A phenylalanine on a helix of phospholipase A2 from Apis dorsata, the giant honey bee, presents its ring to all three binding loops of the starting nanobody. What does the surface around it want from a binder? Every structure and binding outcome described here comes from a computer prediction, and none is measured.

Target: IIYPGTLWCGHGNVSSSPDELGRFKHTDSCCRSHDMCPDVMSAGESKHGLTNTASHTRLSCDCDDKFYDCLKNSSDTISSYFVGEMYFNILDTKCYKLEHPVTGCGKRTEGRCLNYTVDKSKPKVYQWFDLRKY

Starting nanobody: QVQLQESGGGLVQAGGSLRLSCTTSGFTSMIVVSSWFRQAPGEEREFVGAIFYNGKILDYADSVKGRFTISRDNAKNTFYLQMNSLKTEDTAVYYCAARALINRDTGELEEYWGQGTQVTVSS

Residues are numbered sequentially along each chain, with no antibody scheme. The phenylalanine is the target's F82, and the helical part of the site also includes Y81, E85, M86, I90 and L91. Target loops supply Y3, W8, H11, H56 and their neighbors. All mutations are in the binder, and each mutant is built on, and compared with, the best design so far: the incumbent.

## V33D and G107L

What happens when V33D in CDR1 is paired with G107L in CDR3? The valine rests on the target's F82, and the glycine makes a backbone hydrogen bond to its W8.

The mutant ranks better and becomes the incumbent. D33 only grazes F82, while L107 settles against the target's M86 and L91; binder V32 loses target I90. Covering that hydrophobic patch with a leucine plausibly helps, but the mutations arrive together, so neither can take the credit alone.

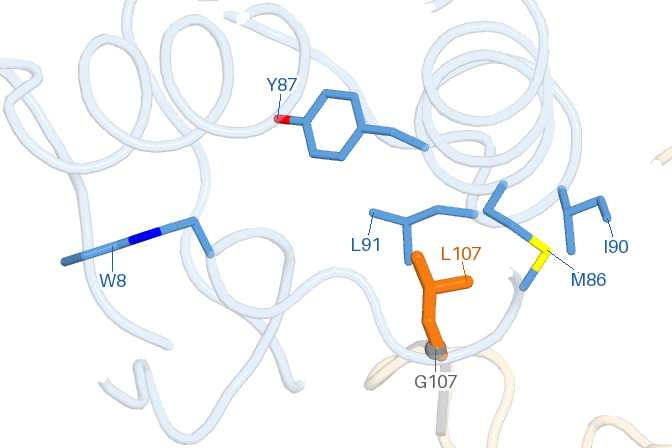
G107L, with the old residue in gray, the new in orange, and target W8, M86, Y87, I90 and L91 in blue. Dashes in these pictures mark polar contacts in a single prediction; the description keeps to bonds found in a majority of the models.

## E111L

Does it matter if E111L removes a charge from CDR3, where the glutamate just brushes the target's I1?

The ranking is essentially unchanged, and the incumbent stays. L111 finds no lasting contact. Binder D33 and S35 gain target Y3, while binder L109 leaves target M86. Position 111 is probably too peripheral for this swap to count.

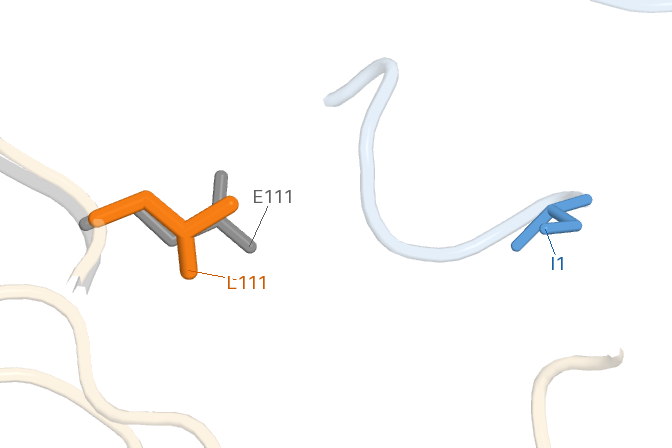
E111L beside target I1.

## D33L

Would a hydrophobic side chain suit position 33? D33L replaces the aspartate that lies at the edge of the target's F82.

In silico it is a draw, so the aspartate is kept. The binder repositions, with L33 skimming target V14, and its framework F37 and F47 reach the target's S16, S17 and E20 as some contact with E85 and M86 is lost. Since such different side chains rank alike, this position seems tolerant.

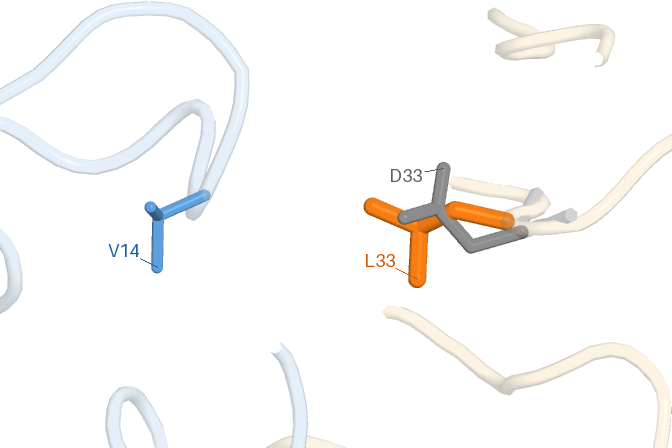
D33L near target V14, with the old binder superimposed on the new pose.

## L109M

In CDR3, L109 leans on the target's M86. What comes of L109M, which offers a more flexible, unbranched chain?

Predicted binding is about the same, and leucine remains. M109 meets the same M86, and binder D33 and A50 pick up target Y3 to no evident benefit. Either medium-sized hydrophobic residue appears able to do this job.

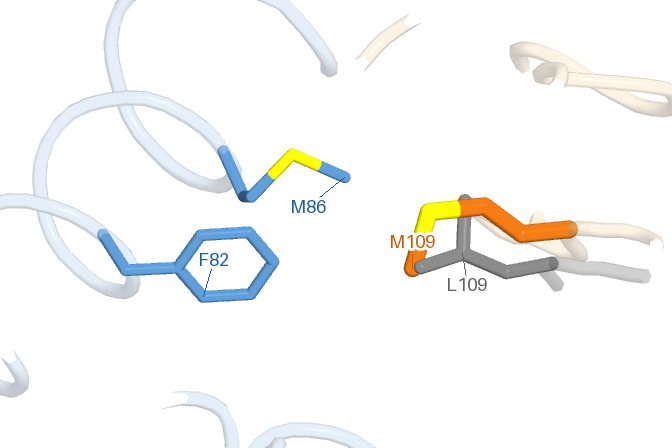
L109M with target F82 and M86.

## D105H

Can a ring stand in for a carboxylate? D105H changes a CDR3 aspartate that touches and hydrogen-bonds to target S55 and makes a backbone hydrogen bond to target H56.

The mutation is computed to be unfavorable and is dropped. H105 keeps all those contacts, so they do not explain the result. The cost may lie farther away, where binder Y53 loses its hydrogen bond to target E85 and binder L109 parts from target M86.

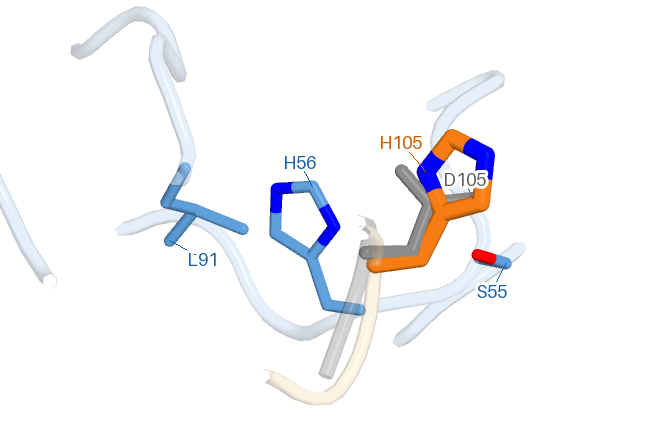
D105H among target S55, H56 and L91.

## V32F and L58G

What if CDR1 gains bulk through V32F while CDR2 sheds it through L58G? The valine sits against target F82 and M86; the leucine lightly meets target I78 and Y81.

This mutant probably ranks worse, and the incumbent holds. F32 adds target E85 to the valine's partners, and G58 has only faint contact with target D19 and I78. The binder moves onto target P18, its F52 leaving E85 and its Y53 no longer resting on I90. Either the added ring or the missing leucine could drive that move.

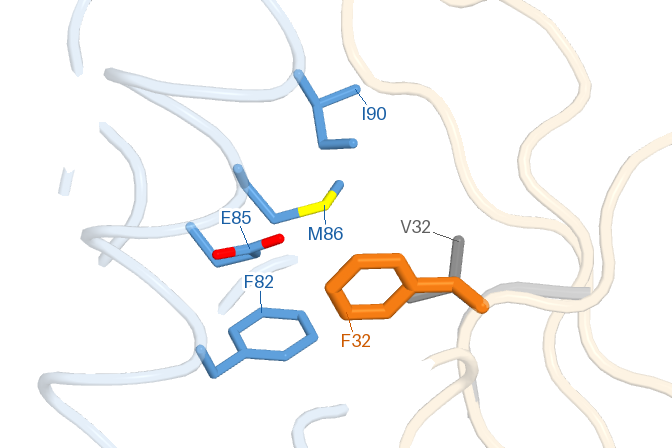
V32F with target F82, E85, M86 and I90, the old binder overlaid on the new pose.

## R104P

R104 in CDR3 hydrogen-bonds to the backbone of target I90. How does the design respond to R104P, whose side chain cannot make that bond?

It outperforms the incumbent in silico and takes its place. P104 lies against target H56, and the binder resettles, bringing its M30 onto target L91 and its F52 onto target I90. Binder N54 switches its hydrogen bond from target Y81 to E85, while binder Y53 releases E85 and I90. Proline restricts the backbone and may hold CDR3 in a shape that suits this seating.

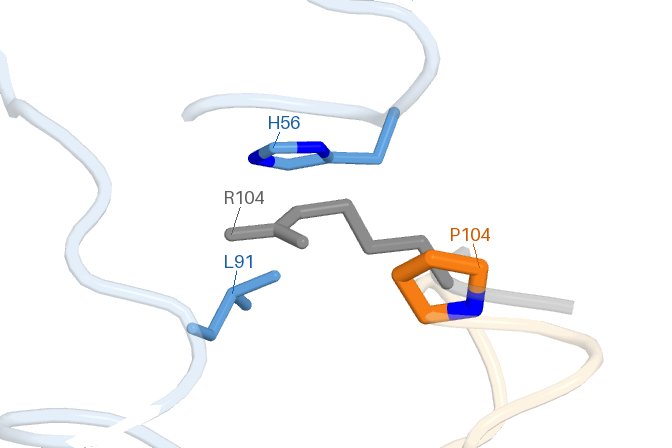
R104P with target H56 and L91, the old binder aligned to the new pose.

## R99L

R99 in CDR3 lies against the target's F82. Would the purely hydrophobic side chain of R99L serve there?

The mutant is predicted to bind far worse and is discarded. L99 contacts target Y3 instead, and the binder shifts, pulling its M30 off target I90 and L91 and its V32 off F82. Leucine may lack the reach or the polar tip needed to maintain the arrangement.

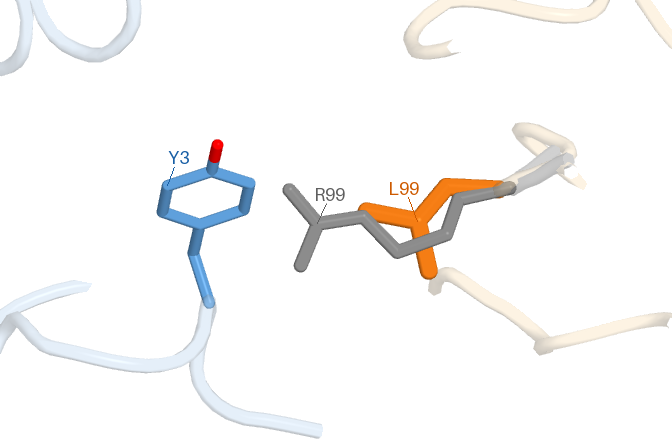
R99L beside target Y3, with the old binder placed on the new pose.

## R99D

And if that same arginine on target F82 has its charge reversed by R99D?

This too ranks far worse, so arginine stays. D99 touches target P4 and hydrogen-bonds to the backbone of G5, but the binder moves and its M30 again loses target I90 and L91. With both a neutral and an acidic replacement faring badly, the likely common cause is losing arginine's long, positively charged side chain.

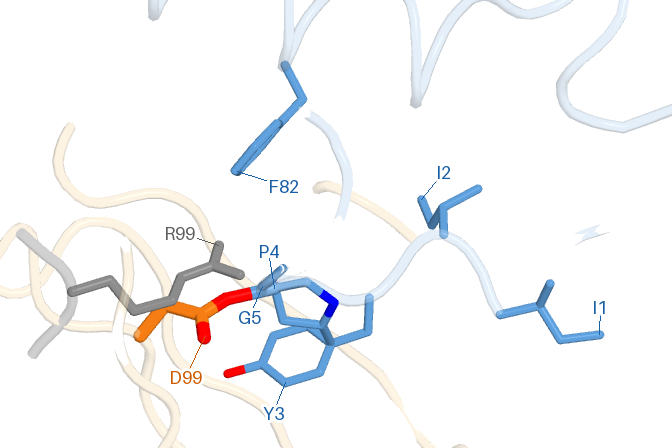
R99D with target I1, I2, Y3, P4, G5 and F82.

## L107I

How much can an isomer matter? L107I moves a methyl group in the residue now nestled against target C9 and M86.

The mutant underperforms severely in silico and is rejected. No reliable placement of the binder emerges, so there are no new contacts to read. Isoleucine branches next to the backbone, which might distort the loop or spoil its fit.

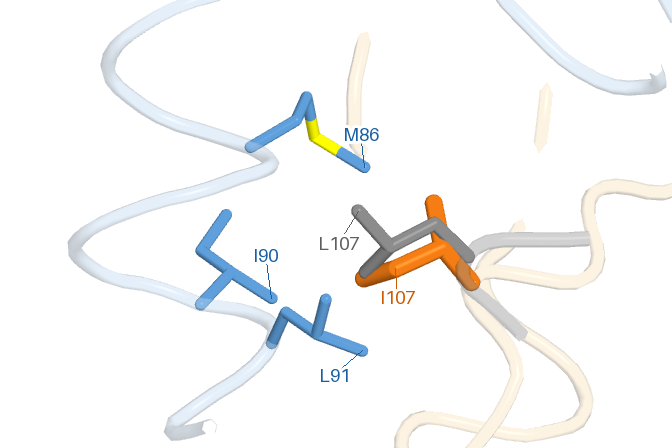
L107I with target M86, I90 and L91, the old binder superimposed on the new pose.

## I31Q

I31 in CDR1 makes only glancing contact with target I90. What follows when I31Q turns it polar?

The change is predicted to destabilize the complex greatly, and isoleucine is retained. Q31 has no stable partner on the target, and the binder slips, its M30 losing target I90 and L91 and its F47 losing target Y3. The old contact is too slight to explain this; perhaps isoleucine supports the shape of CDR1.

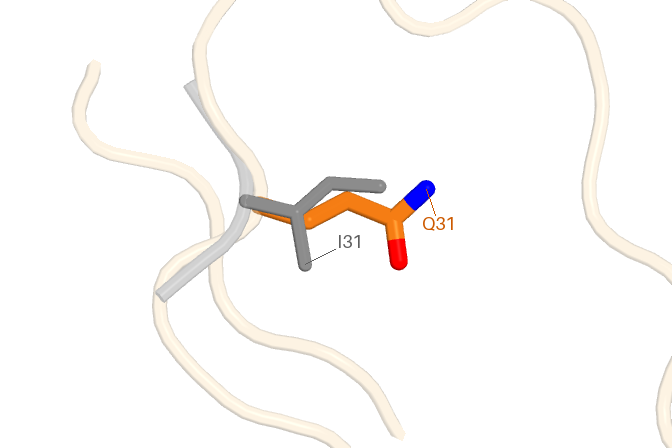
I31Q, with the old binder overlaid on the new pose and no target residue near enough to draw.

## I57M

Does the side chain count when the contact runs through the backbone? I57M alters a CDR2 residue with a backbone hydrogen bond to target Y81.

The mutant ranks worse and is set aside. M57 preserves the bond, while binder D59 loses target I78 and binder D33 and K56 gain contacts. These changes give no clear explanation, though a branched isoleucine may better steady the local strand.

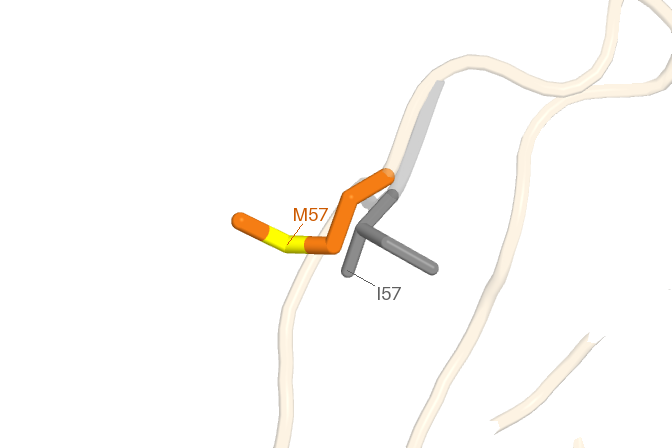
I57M, with no target residue close enough to show.

## K56H

The binder's K56, in CDR2, lies against target E85 and forms a salt bridge with it. What does K56H make of that pairing?

It ranks slightly better, enough to become the incumbent. The new histidine still touches E85 and replaces the salt bridge with a hydrogen bond. A full positive charge seems unnecessary here, and a less flexible side chain may cost less to hold in place.

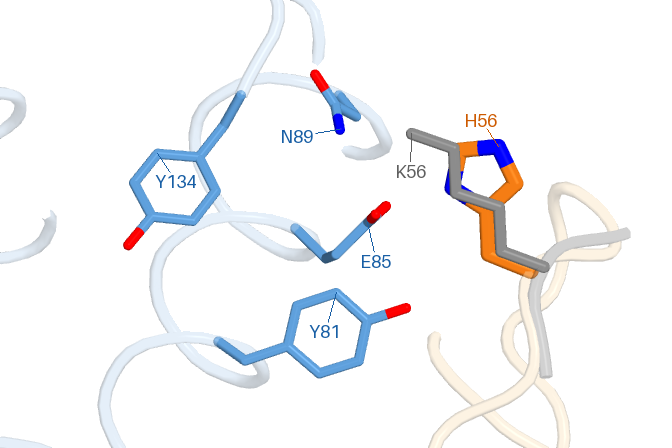
K56H with target Y81, E85, N89 and Y134.

## M30W and A50Y

How do the aromatic rings of M30W and A50Y fare together? The CDR1 methionine covers target I90 and L91, and the CDR2 alanine meets target Y3.

The pair is computed to be unfavorable, and neither is kept. Both new residues retain the old partners, and Y50 adds target P4. Yet binder S35 and F37 lose Y3, and binder V32 loses target F82. The added bulk may displace neighboring contacts, though we cannot tell which ring is responsible.

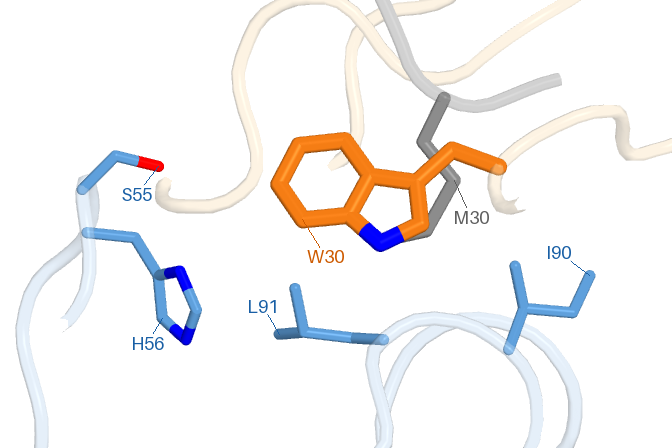
M30W with target S55, H56, I90 and L91.

## S35W

The small S35, at the end of CDR1, touches target Y3. What happens when S35W puts a tryptophan there?

Predicted binding is far worse, so serine stays. W35 lands on target I2 and P4, and the binder is displaced, its F37 losing Y3, its V32 losing F82 and its M30 losing L91. There is probably too little room beside Y3 for so large a ring.

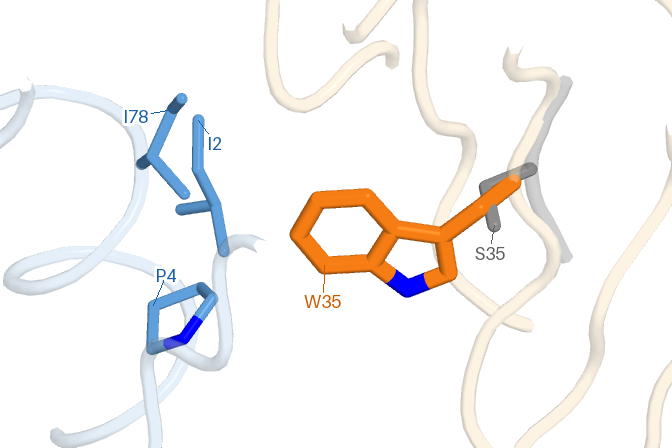
S35W with target I2, P4 and I78, the old binder aligned to the new pose.

## T106D

T106 in CDR3 scarcely reaches the target's H11. What does a carboxylate, introduced by T106D, do beside that histidine?

The computed effect is neutral, and the incumbent is unchanged. D106 both rests against H11 and hydrogen-bonds to it. The new bond may only repay the cost of stripping water from a charged group.

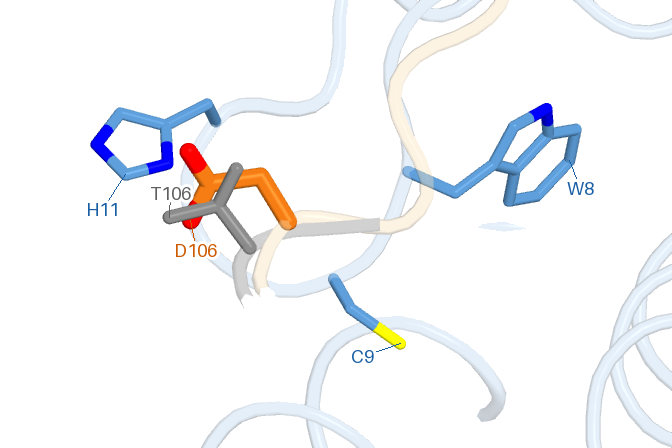
T106D with target W8, C9 and H11.

## L58M and L107I

What about two conservative swaps at once, L58M and L107I? L58 now sits among target Y3, Y81 and F82, and L107 against target C9 and M86.

The mutant ranks far worse and is not carried forward. Its binding geometry is too uncertain to interpret. L107I alone has a similar effect and could account for this, leaving the role of L58M unresolved.

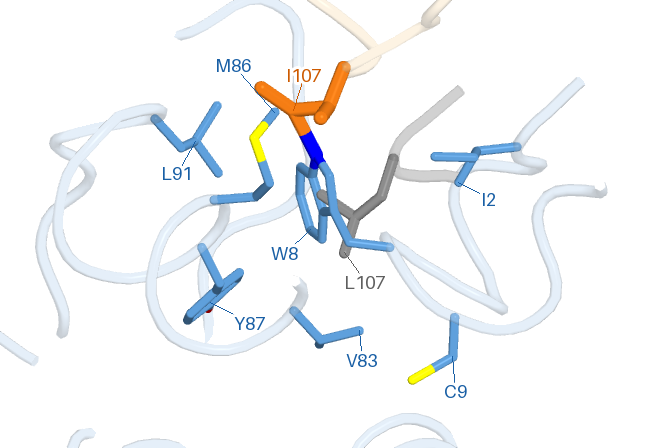
L107I amid target residues including W8, C9, M86, Y87 and L91.

## L58M

What, then, does L58M do by itself to the leucine that bridges target Y3, Y81 and F82?

It is computed to be strongly unfavorable, and leucine remains. M58 keeps F82 and finds target P4, but gives up Y3 and Y81. Binder I57 loses its backbone hydrogen bond to Y81, binder R99 its hydrogen bond to Y3, and binder S35 its contact with Y3. Leucine's forked end apparently fits these rings in a way that methionine cannot.

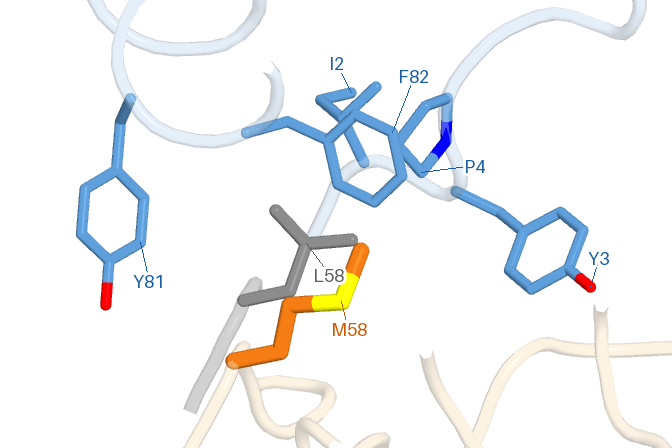
L58M with target I2, Y3, P4, Y81 and F82.

## D105E

D105 now touches target T57 and hydrogen-bonds to both its side chain and its backbone. What does D105E bring, with the same charge on a longer arm?

The mutant underperforms in silico, and aspartate is kept. E105 maintains those interactions and adds target H11, but binder R99 loses its hydrogen bonds to target Y3 and the P4 backbone. As with histidine earlier, a larger residue may preserve local contacts at the expense of distant ones.

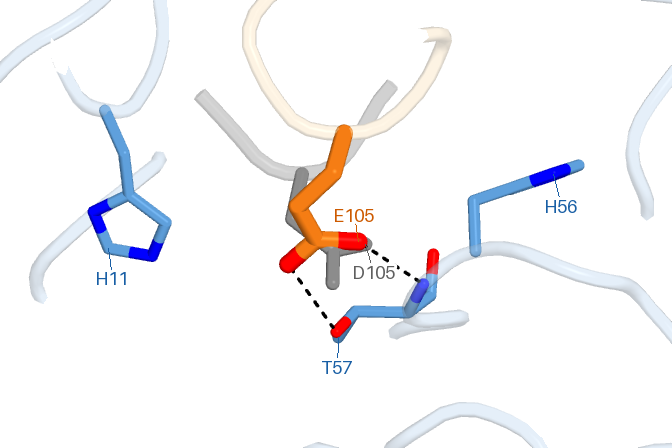
D105E with target H11, H56 and T57.

## What this target wants

The best design overall is the K56H mutant, which also carries V33D, G107L and R104P. It ranks far better than the starting nanobody, and its interface is predicted with moderate confidence.

Final nanobody: QVQLQESGGGLVQAGGSLRLSCTTSGFTSMIVDSSWFRQAPGEEREFVGAIFYNGHILDYADSVKGRFTISRDNAKNTFYLQMNSLKTEDTAVYYCAARALINPDTLELEEYWGQGTQVTVSS

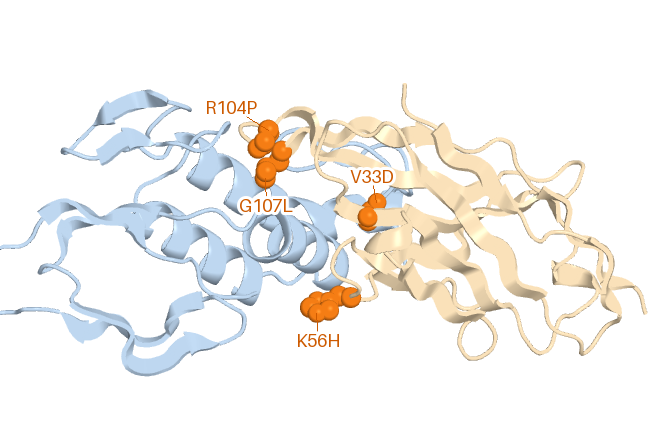
The final complex, with the target pale blue, the binder pale orange, and side chains that differ from the start as orange spheres.

The predictions favor a binder that covers the target's hydrophobic helical surface and holds its Y3 at the same time. Binder M30, V32, F52, L107 and L109 supply nonpolar side chains for target F82, M86, I90 and L91. Target Y3 is met by the binder's small S35 and A50 and aromatic F37 and F47, while leucine at 58 and arginine at 99 each span Y3 and F82.

For the polar parts of the site, the predictions favor hydrogen-bonding side chains at binder positions 54 and 56 facing target E85, and a short aspartate at 105 facing target T57. Proline is preferred to arginine at 104, and the isoleucines at 31 and 57 are worth keeping despite little side-chain contact.

They disfavor a bulky ring at binder position 35, large aromatics at 30 and 50 together, shorter replacements for R99 and larger ones for D105. Shape appears to matter as much as hydrophobicity, since even methionine at 58 or isoleucine at 107 is predicted to bind far worse than leucine.